Mutational analysis of a minibinder against a HEPN AbiU2-like protein

The target is a HEPN AbiU2-like domain-containing protein from Gammaproteobacteria.

Target sequence: MSQIDTLESFFSETIQKMERQFTSHEFFLKLLHSHQSEYVAALASYSDPMPFRKLHCALTECLKKLDGKSITVQQTNYPSRDIFGIASTTTLWRKK

Starting binder sequence: MSEQLKRLKELVEDKKRELEEIEESVRNGEDEEENIRRLIEIAPSFYDPEDDPRYFSLAPFSNESAMLENIRRFLRFLDFIEDIIDRA

Predicted complex (target, then binder):
Amino acid sequence: MSQIDTLESFFSETIQKMERQFTSHEFFLKLLHSHQSEYVAALASYSDPMPFRKLHCALTECLKKLDGKSITVQQTNYPSRDIFGIASTTTLWRKK
Amino acid sequence: MSEQLKRLKELVEDKKRELEEIEESVRNGEDEEENIRRLIEIAPSFYDPEDDPRYFSLAPFSNESAMLENIRRFLRFLDFIEDIIDRA
């Protein structure tokens, strides 16, 4: 089981903890804080100079697989602070 | 500490050093456009900088005070990651 698969295995429980609507950034913060060692292990598994971006892109793809199932896209390009606290945009999701 | 974790820690330390260099450059009023470019490239997010820069807000970097505040935010997050690495 890859480091990404391990983090993905926590998605269902993490979604249960989220509000009715949540952003990808809020989801990743919840996942990171709940599973700190697994998050860092996943970061460390990349030899790429931008492991945060690589990991977060991979996790975004995992969330997209749930679109139309346990969650649905409410809005794209939704204003949100990223996990570093910097103003950005992200996907706003709604729980089904 | 594993070799992968050592490499990640070194990468985080290098990112912190670069942010501290940018912070000093901002405080000295130097190379504003370059400082903004460096900050955008360091701020890892889901946003792909090759897509459309209009989706990446420049407001956090619009003036000296905003740049310094957001550099501090990024440094605090990296400190948090280092703490997790050190406990692993």

Every structure and binding outcome described here is a computational prediction, not a measurement.

The first mutant is F46L/R87H. In the starting binder, F46 in helix 2 rests against target H56, and R87 in helix 3 hydrogen-bonds to target Q36. Predicted binding is essentially unchanged, and the starting design remains the parent sequence. Neither new residue holds a steady contact, which suggests that the original interactions contribute little in this pose.

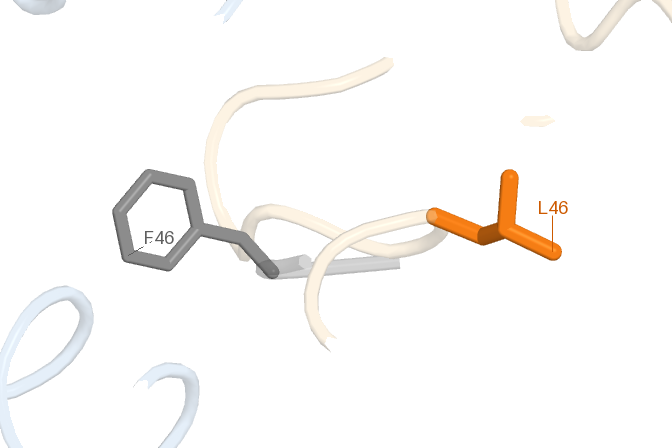
The F46L site, with the old side chain gray (overlaid on the new pose) and the new one orange; target residues, blue in close-ups, are too distant to appear. Only one of the repeated predictions is pictured each time, with dashes for its possible hydrogen bonds; the text follows the consensus of the predictions, so the two can differ.

P44Y replaces a helix 2 proline that lies against target F84. The mutant outperforms the parent sequence in silico and takes its place. Y44 only grazes target M50 and R53, but its neighbors engage: binder S45 meets target M50 and forms a backbone-to-backbone hydrogen bond with target R53, while the backbone of binder F46 bonds to target H56. Contacts of binder L11 with target P49 and binder F77 with target L32 are lost. Removing the rigid proline probably lets the adjoining main chain settle against the target.

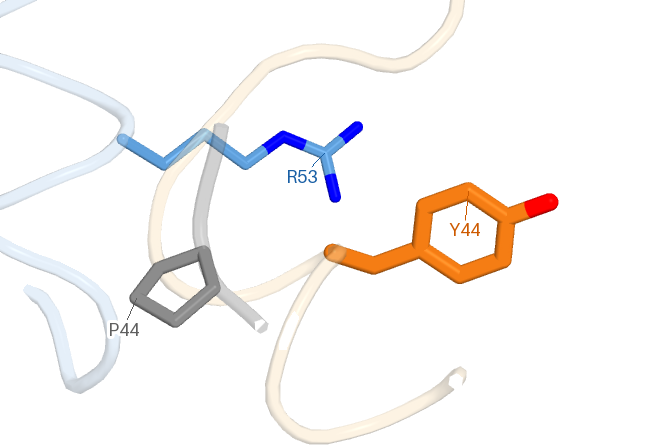
P44Y beside target R53, with the old binder overlaid on the new pose.

In helix 1, Q4D alters a glutamine that touches target A44. The calculation shows no preference, and the mutation is not kept. D4 still touches the alanine, whose methyl group offers neither side chain a polar partner.

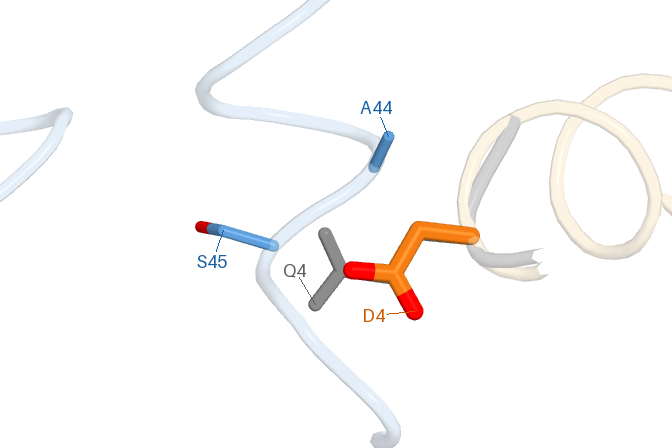
Q4D with target A44 and S45.

Y47T removes a loop aromatic that leans on target D82 and F84. The mutant performs on a par with the parent sequence in silico and is set aside. T47 hydrogen-bonds to target R53 through both backbone and side chain, possibly compensating for the lost ring.

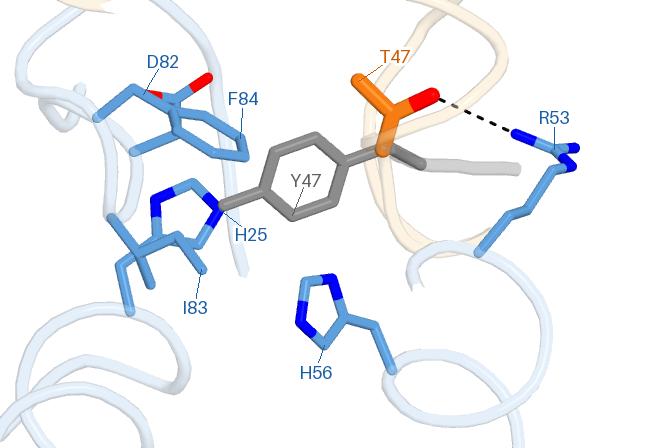
Y47T among target H25, R53, H56, D82 and F84.

L5Y/L8F enlarges two helix 1 leucines, both in contact with target A44 and L8 also with target L43. Predicted binding stays about the same, so both leucines remain. Y5 covers target V40, A41 and A44, and F8 extends its reach to target V40, P51 and F52. Broader coverage of this nonpolar patch apparently brings no net benefit.

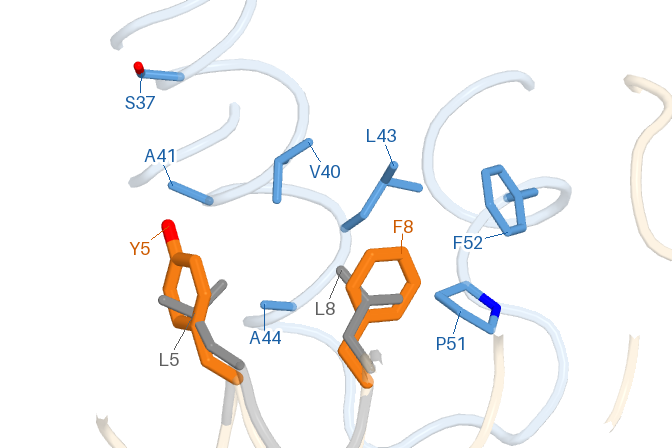
L5Y/L8F with target V40, A41, L43, A44, P51 and F52.

In L5E/D52S, the leucine against target A44 changes together with a loop aspartate that hydrogen-bonds to target S88. The pair is neither favored nor disfavored by the calculation and is dropped. E5 only brushes target A44, and S52 only skims target H25, S88 and T89. New loop contacts, from binder D48 to target C57 and T60 and from binder P49 to target R53, may offset these losses.

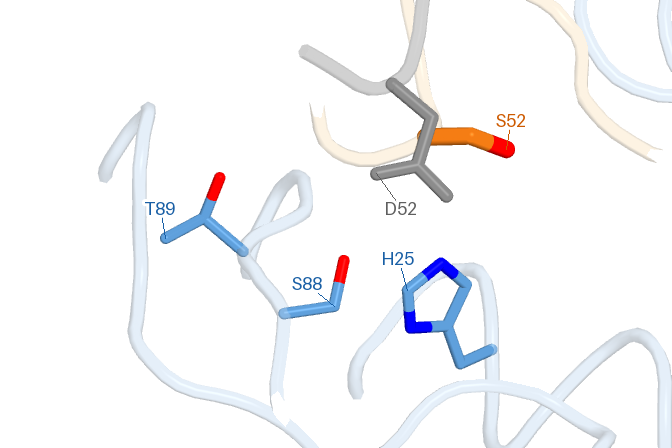
D52S near target H25, S88 and T89.

L8V shortens the leucine that sits on target L43 and A44. With no appreciable change in predicted binding, the parent sequence stands. Valine reaches the same residues and binder V12 now meets target F52, so a smaller side chain seems sufficient.

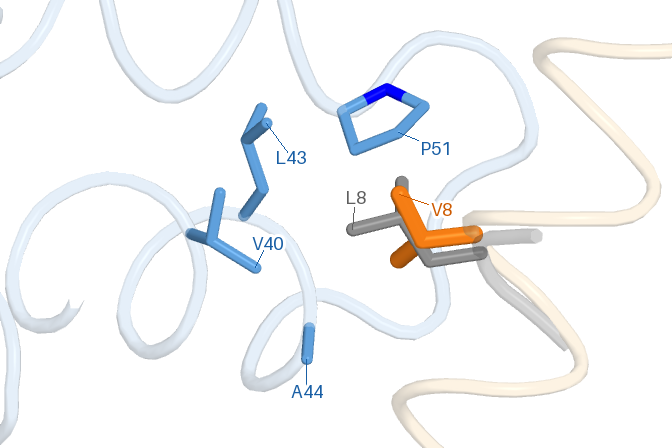
L8V facing target V40, L43, A44 and P51.

D48Y/P60F changes two loop residues: D48, salt-bridged to target R53, and P60, which touches target I86. In silico the mutant matches the parent sequence, and it is not adopted. Y48 lies against target F28, H56, C57 and T60, whereas F60 finds no lasting partner. The new aromatic packing may balance the lost interactions.

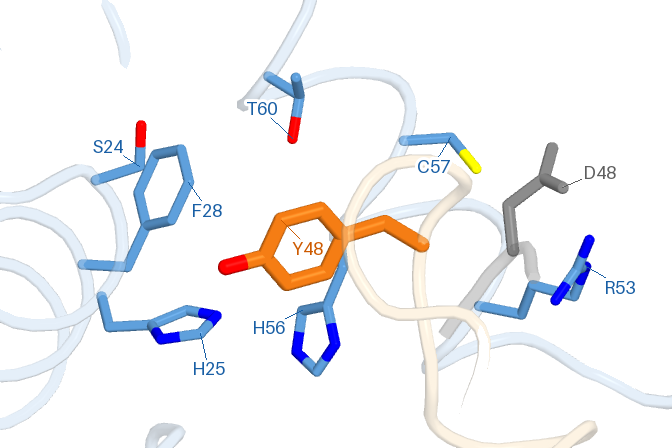
D48Y with target F28, R53, H56, C57 and T60.

Near the end of helix 3, I85D replaces an isoleucine in only marginal contact with target V40. Predicted binding is weaker, and the mutation is rejected. D85 is equally peripheral, and binder L5 leaves target A44, although binder D48 and P49 gain contacts. The contacts do not readily explain the result; a charge beside a nonpolar patch, or poorer packing between the binder's helices, may be responsible.

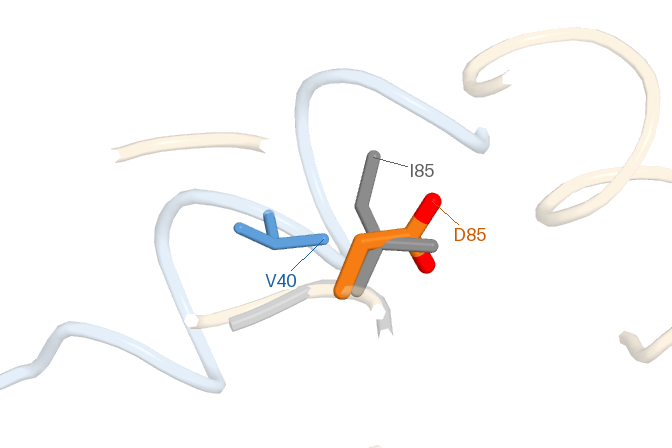
I85D next to target V40.

L11I/D48W alters a helix 1 leucine resting on target P51 and the aspartate paired with target R53. The calculation rates the mutant level with the parent sequence, which is retained. I11 keeps the proline contact and W48 lies along target R53. As with D48Y, the salt bridge appears replaceable by aromatic packing.

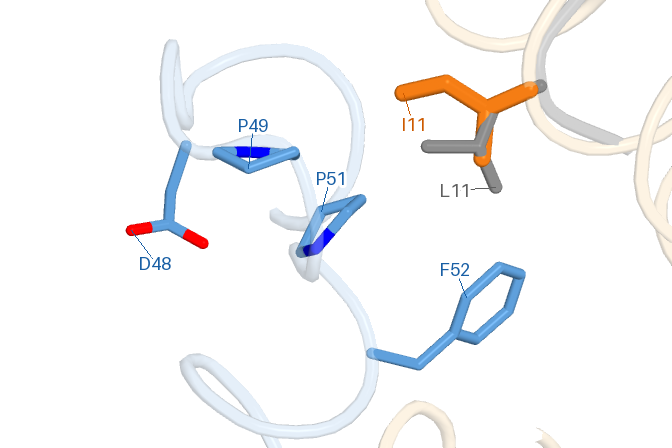
L11I with target D48, P49, P51 and F52.

L8K puts a charged residue where leucine contacts target L43 and A44. Predicted binding is neither stronger nor weaker, and leucine stays. K8 preserves both contacts, adds target P51 and hydrogen-bonds to the backbone of target Y46. Its methylene chain presumably substitutes for leucine while the amine finds a polar partner.

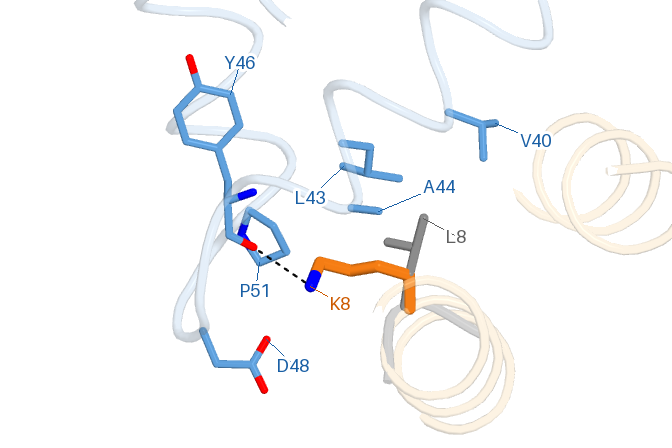
L8K among target L43, A44, Y46 and P51.

S45V/R73Y changes the serine that touches target M50 and pairs with the backbone of target R53, along with a helix 3 arginine that lies across target F84, G85 and I86, near the like charge of target R81. The mutant underperforms in silico and is discarded. V45 makes only glancing contacts, the backbone bonds to target R53 and H56 disappear, and Y73 retains only target G85. A salt bridge from binder E69 to target R81 does not compensate. The β-branched valine may distort the bonded backbone, but the two mutations are not tested separately.

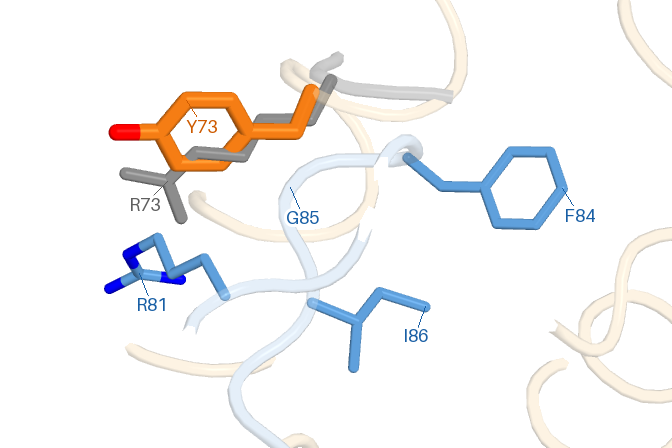
R73Y with target R81, F84, G85 and I86.

R54D reverses the charge of a loop arginine that forms a salt bridge with target D82 and touches target S88. The calculation is indifferent, and the arginine is kept. D54 has no steady target contact, suggesting that the ion pair adds little, as is common for solvent-exposed salt bridges.

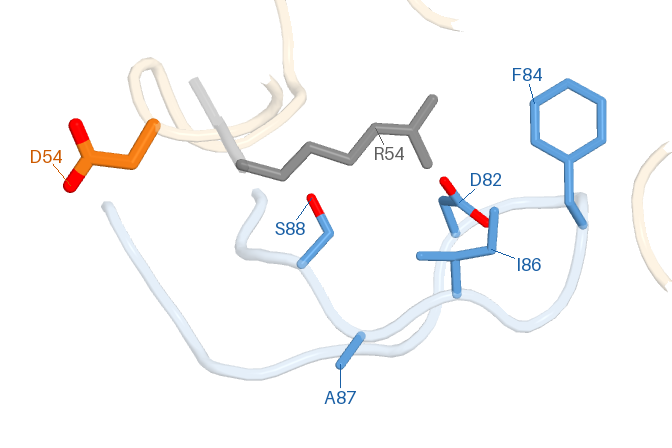
R54D near target D82, F84 and S88.

Q4T/Y44F modifies the glutamine on target A44 and the tyrosine that grazes target M50 and R53. Predicted binding holds steady, and neither mutation is carried forward. T4 maintains the alanine contact, and F44 lightly touches target R53. The hydroxyl thus seems dispensable, consistent with P44Y acting through loss of proline or through the ring itself.

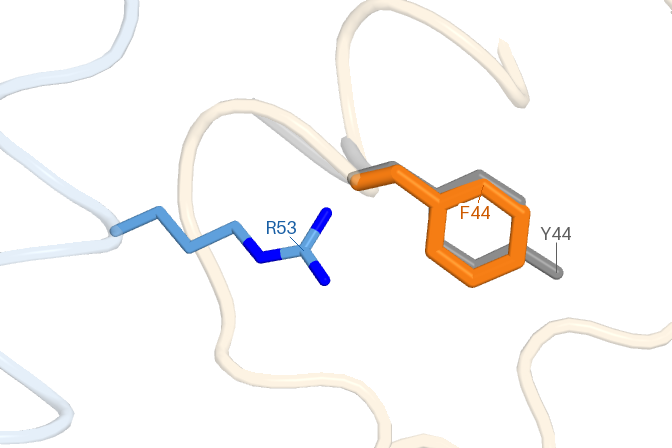
Y44F beside target R53.

R7M/L8Y changes adjacent helix 1 residues, an arginine without a steady target contact and the leucine on target L43 and A44. This mutant is disfavored by the calculation and is not kept. M7 remains unengaged, while Y8 adds contacts with target P49 and P51 and hydrogen-bonds to the backbone of the former. The binder shifts, losing the bond from its F46 backbone to target H56. Because phenylalanine, valine and lysine are tolerated at position 8, the new hydroxyl may be drawing the binder out of register, although R7M could contribute.

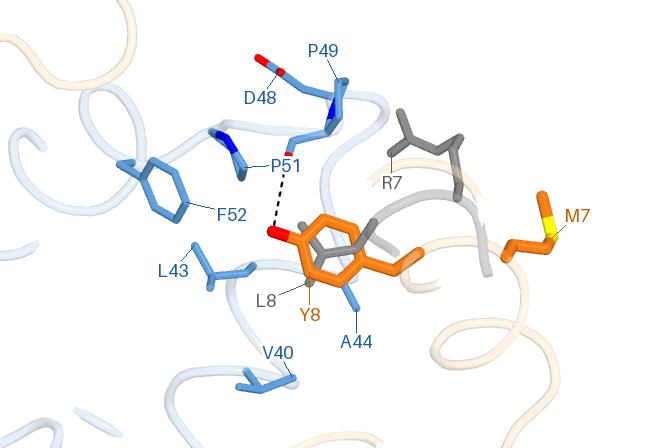
R7M/L8Y with target L43, A44, P49 and P51.

Y47Q exchanges the loop tyrosine on target D82 and F84 for a flexible amide. The result in silico is a tie, leaving the parent sequence as it is. Q47 gives up the ring's contacts but bonds to target R53 through its backbone, as threonine does, so this position probably does not require an aromatic.

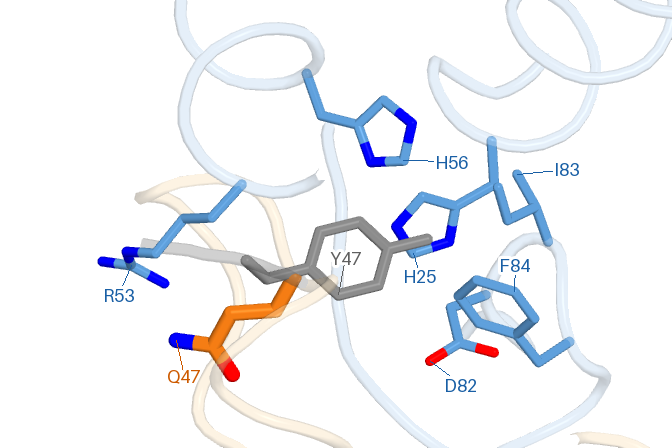
Y47Q among target H25, R53, H56, D82 and F84.

S45H/F80W replaces the serine that engages target M50 and R53, and a helix 3 phenylalanine set against target L32, H33 and Q36. Predicted binding is stronger, and the mutant becomes the parent sequence. H45 preserves the methionine contact and the backbone pairing, while W80 keeps the phenylalanine's partners and adds target Y39. Binder L11 and V12 also close onto target F52 and binder D48 onto target C57, though binder F77 leaves target I83. The larger indole plausibly fills its site better, but the gain cannot be assigned to either mutation alone.

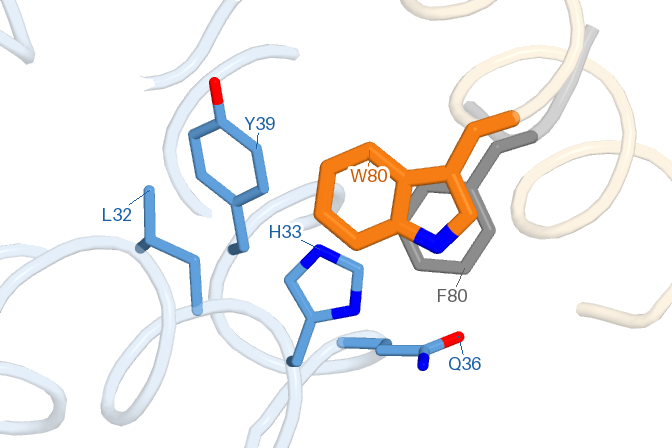
F80W with target L32, H33, Q36 and Y39.

F46L/I81V trims two hydrophobic residues. Binder F46 contacts target F52 and F84 and bonds through its backbone to target H56, and binder I81 contacts target Y39 and F52. The calculation does not separate the mutant from the parent sequence, which is kept. L46 reproduces the phenylalanine's interactions, V81 loses target Y39, and binder Y47 loses a backbone bond to target R53, while binder I85 gains target V40. Smaller nonpolar residues apparently suffice to keep target F52 covered.

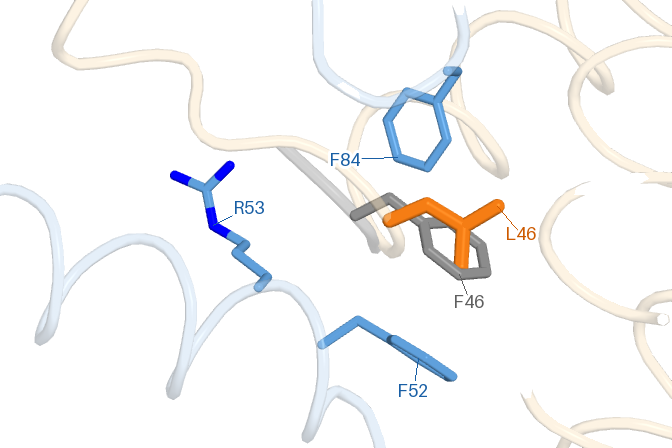
F46L with target F52, R53 and F84.

The best design overall is P44Y/S45H/F80W. It far outperforms the starting design in silico, and its interface is predicted with confidence.

Final binder sequence: MSEQLKRLKELVEDKKRELEEIEESVRNGEDEEENIRRLIEIAYHFYDPEDDPRYFSLAPFSNESAMLENIRRFLRFLDWIEDIIDRA

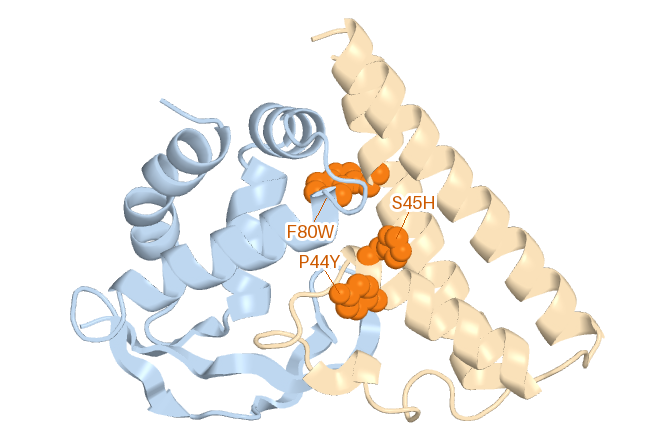
The final complex, with the target pale blue, the binder pale orange and the side chains of P44Y/S45H/F80W as orange spheres.

The predictions favor a binder that surrounds target F52 and F84 with nonpolar side chains. Binder F46 and F77 touch both, supported by L8, L11, V12 and I81 at the former and F74 at the latter. A large aromatic at binder position 80 suits the site formed by target L32, H33, Q36 and Y39, with tryptophan favored in combination with H45. The favored designs also hydrogen-bond to target R53 and H56 through the backbone of binder residues 44 to 47. This arrangement accepts tyrosine or phenylalanine at 44, serine or histidine at 45, and phenylalanine or leucine at 46.

Binder positions 4, 5, 47, 48, 52 and 54 tolerate the substitutions tried, and added contacts there do not strengthen predicted binding. The calculations argue against proline at 44, aspartate at 85, and the pairs S45V/R73Y and R7M/L8Y, both of which gain new interactions while losing the backbone hydrogen bond to target H56.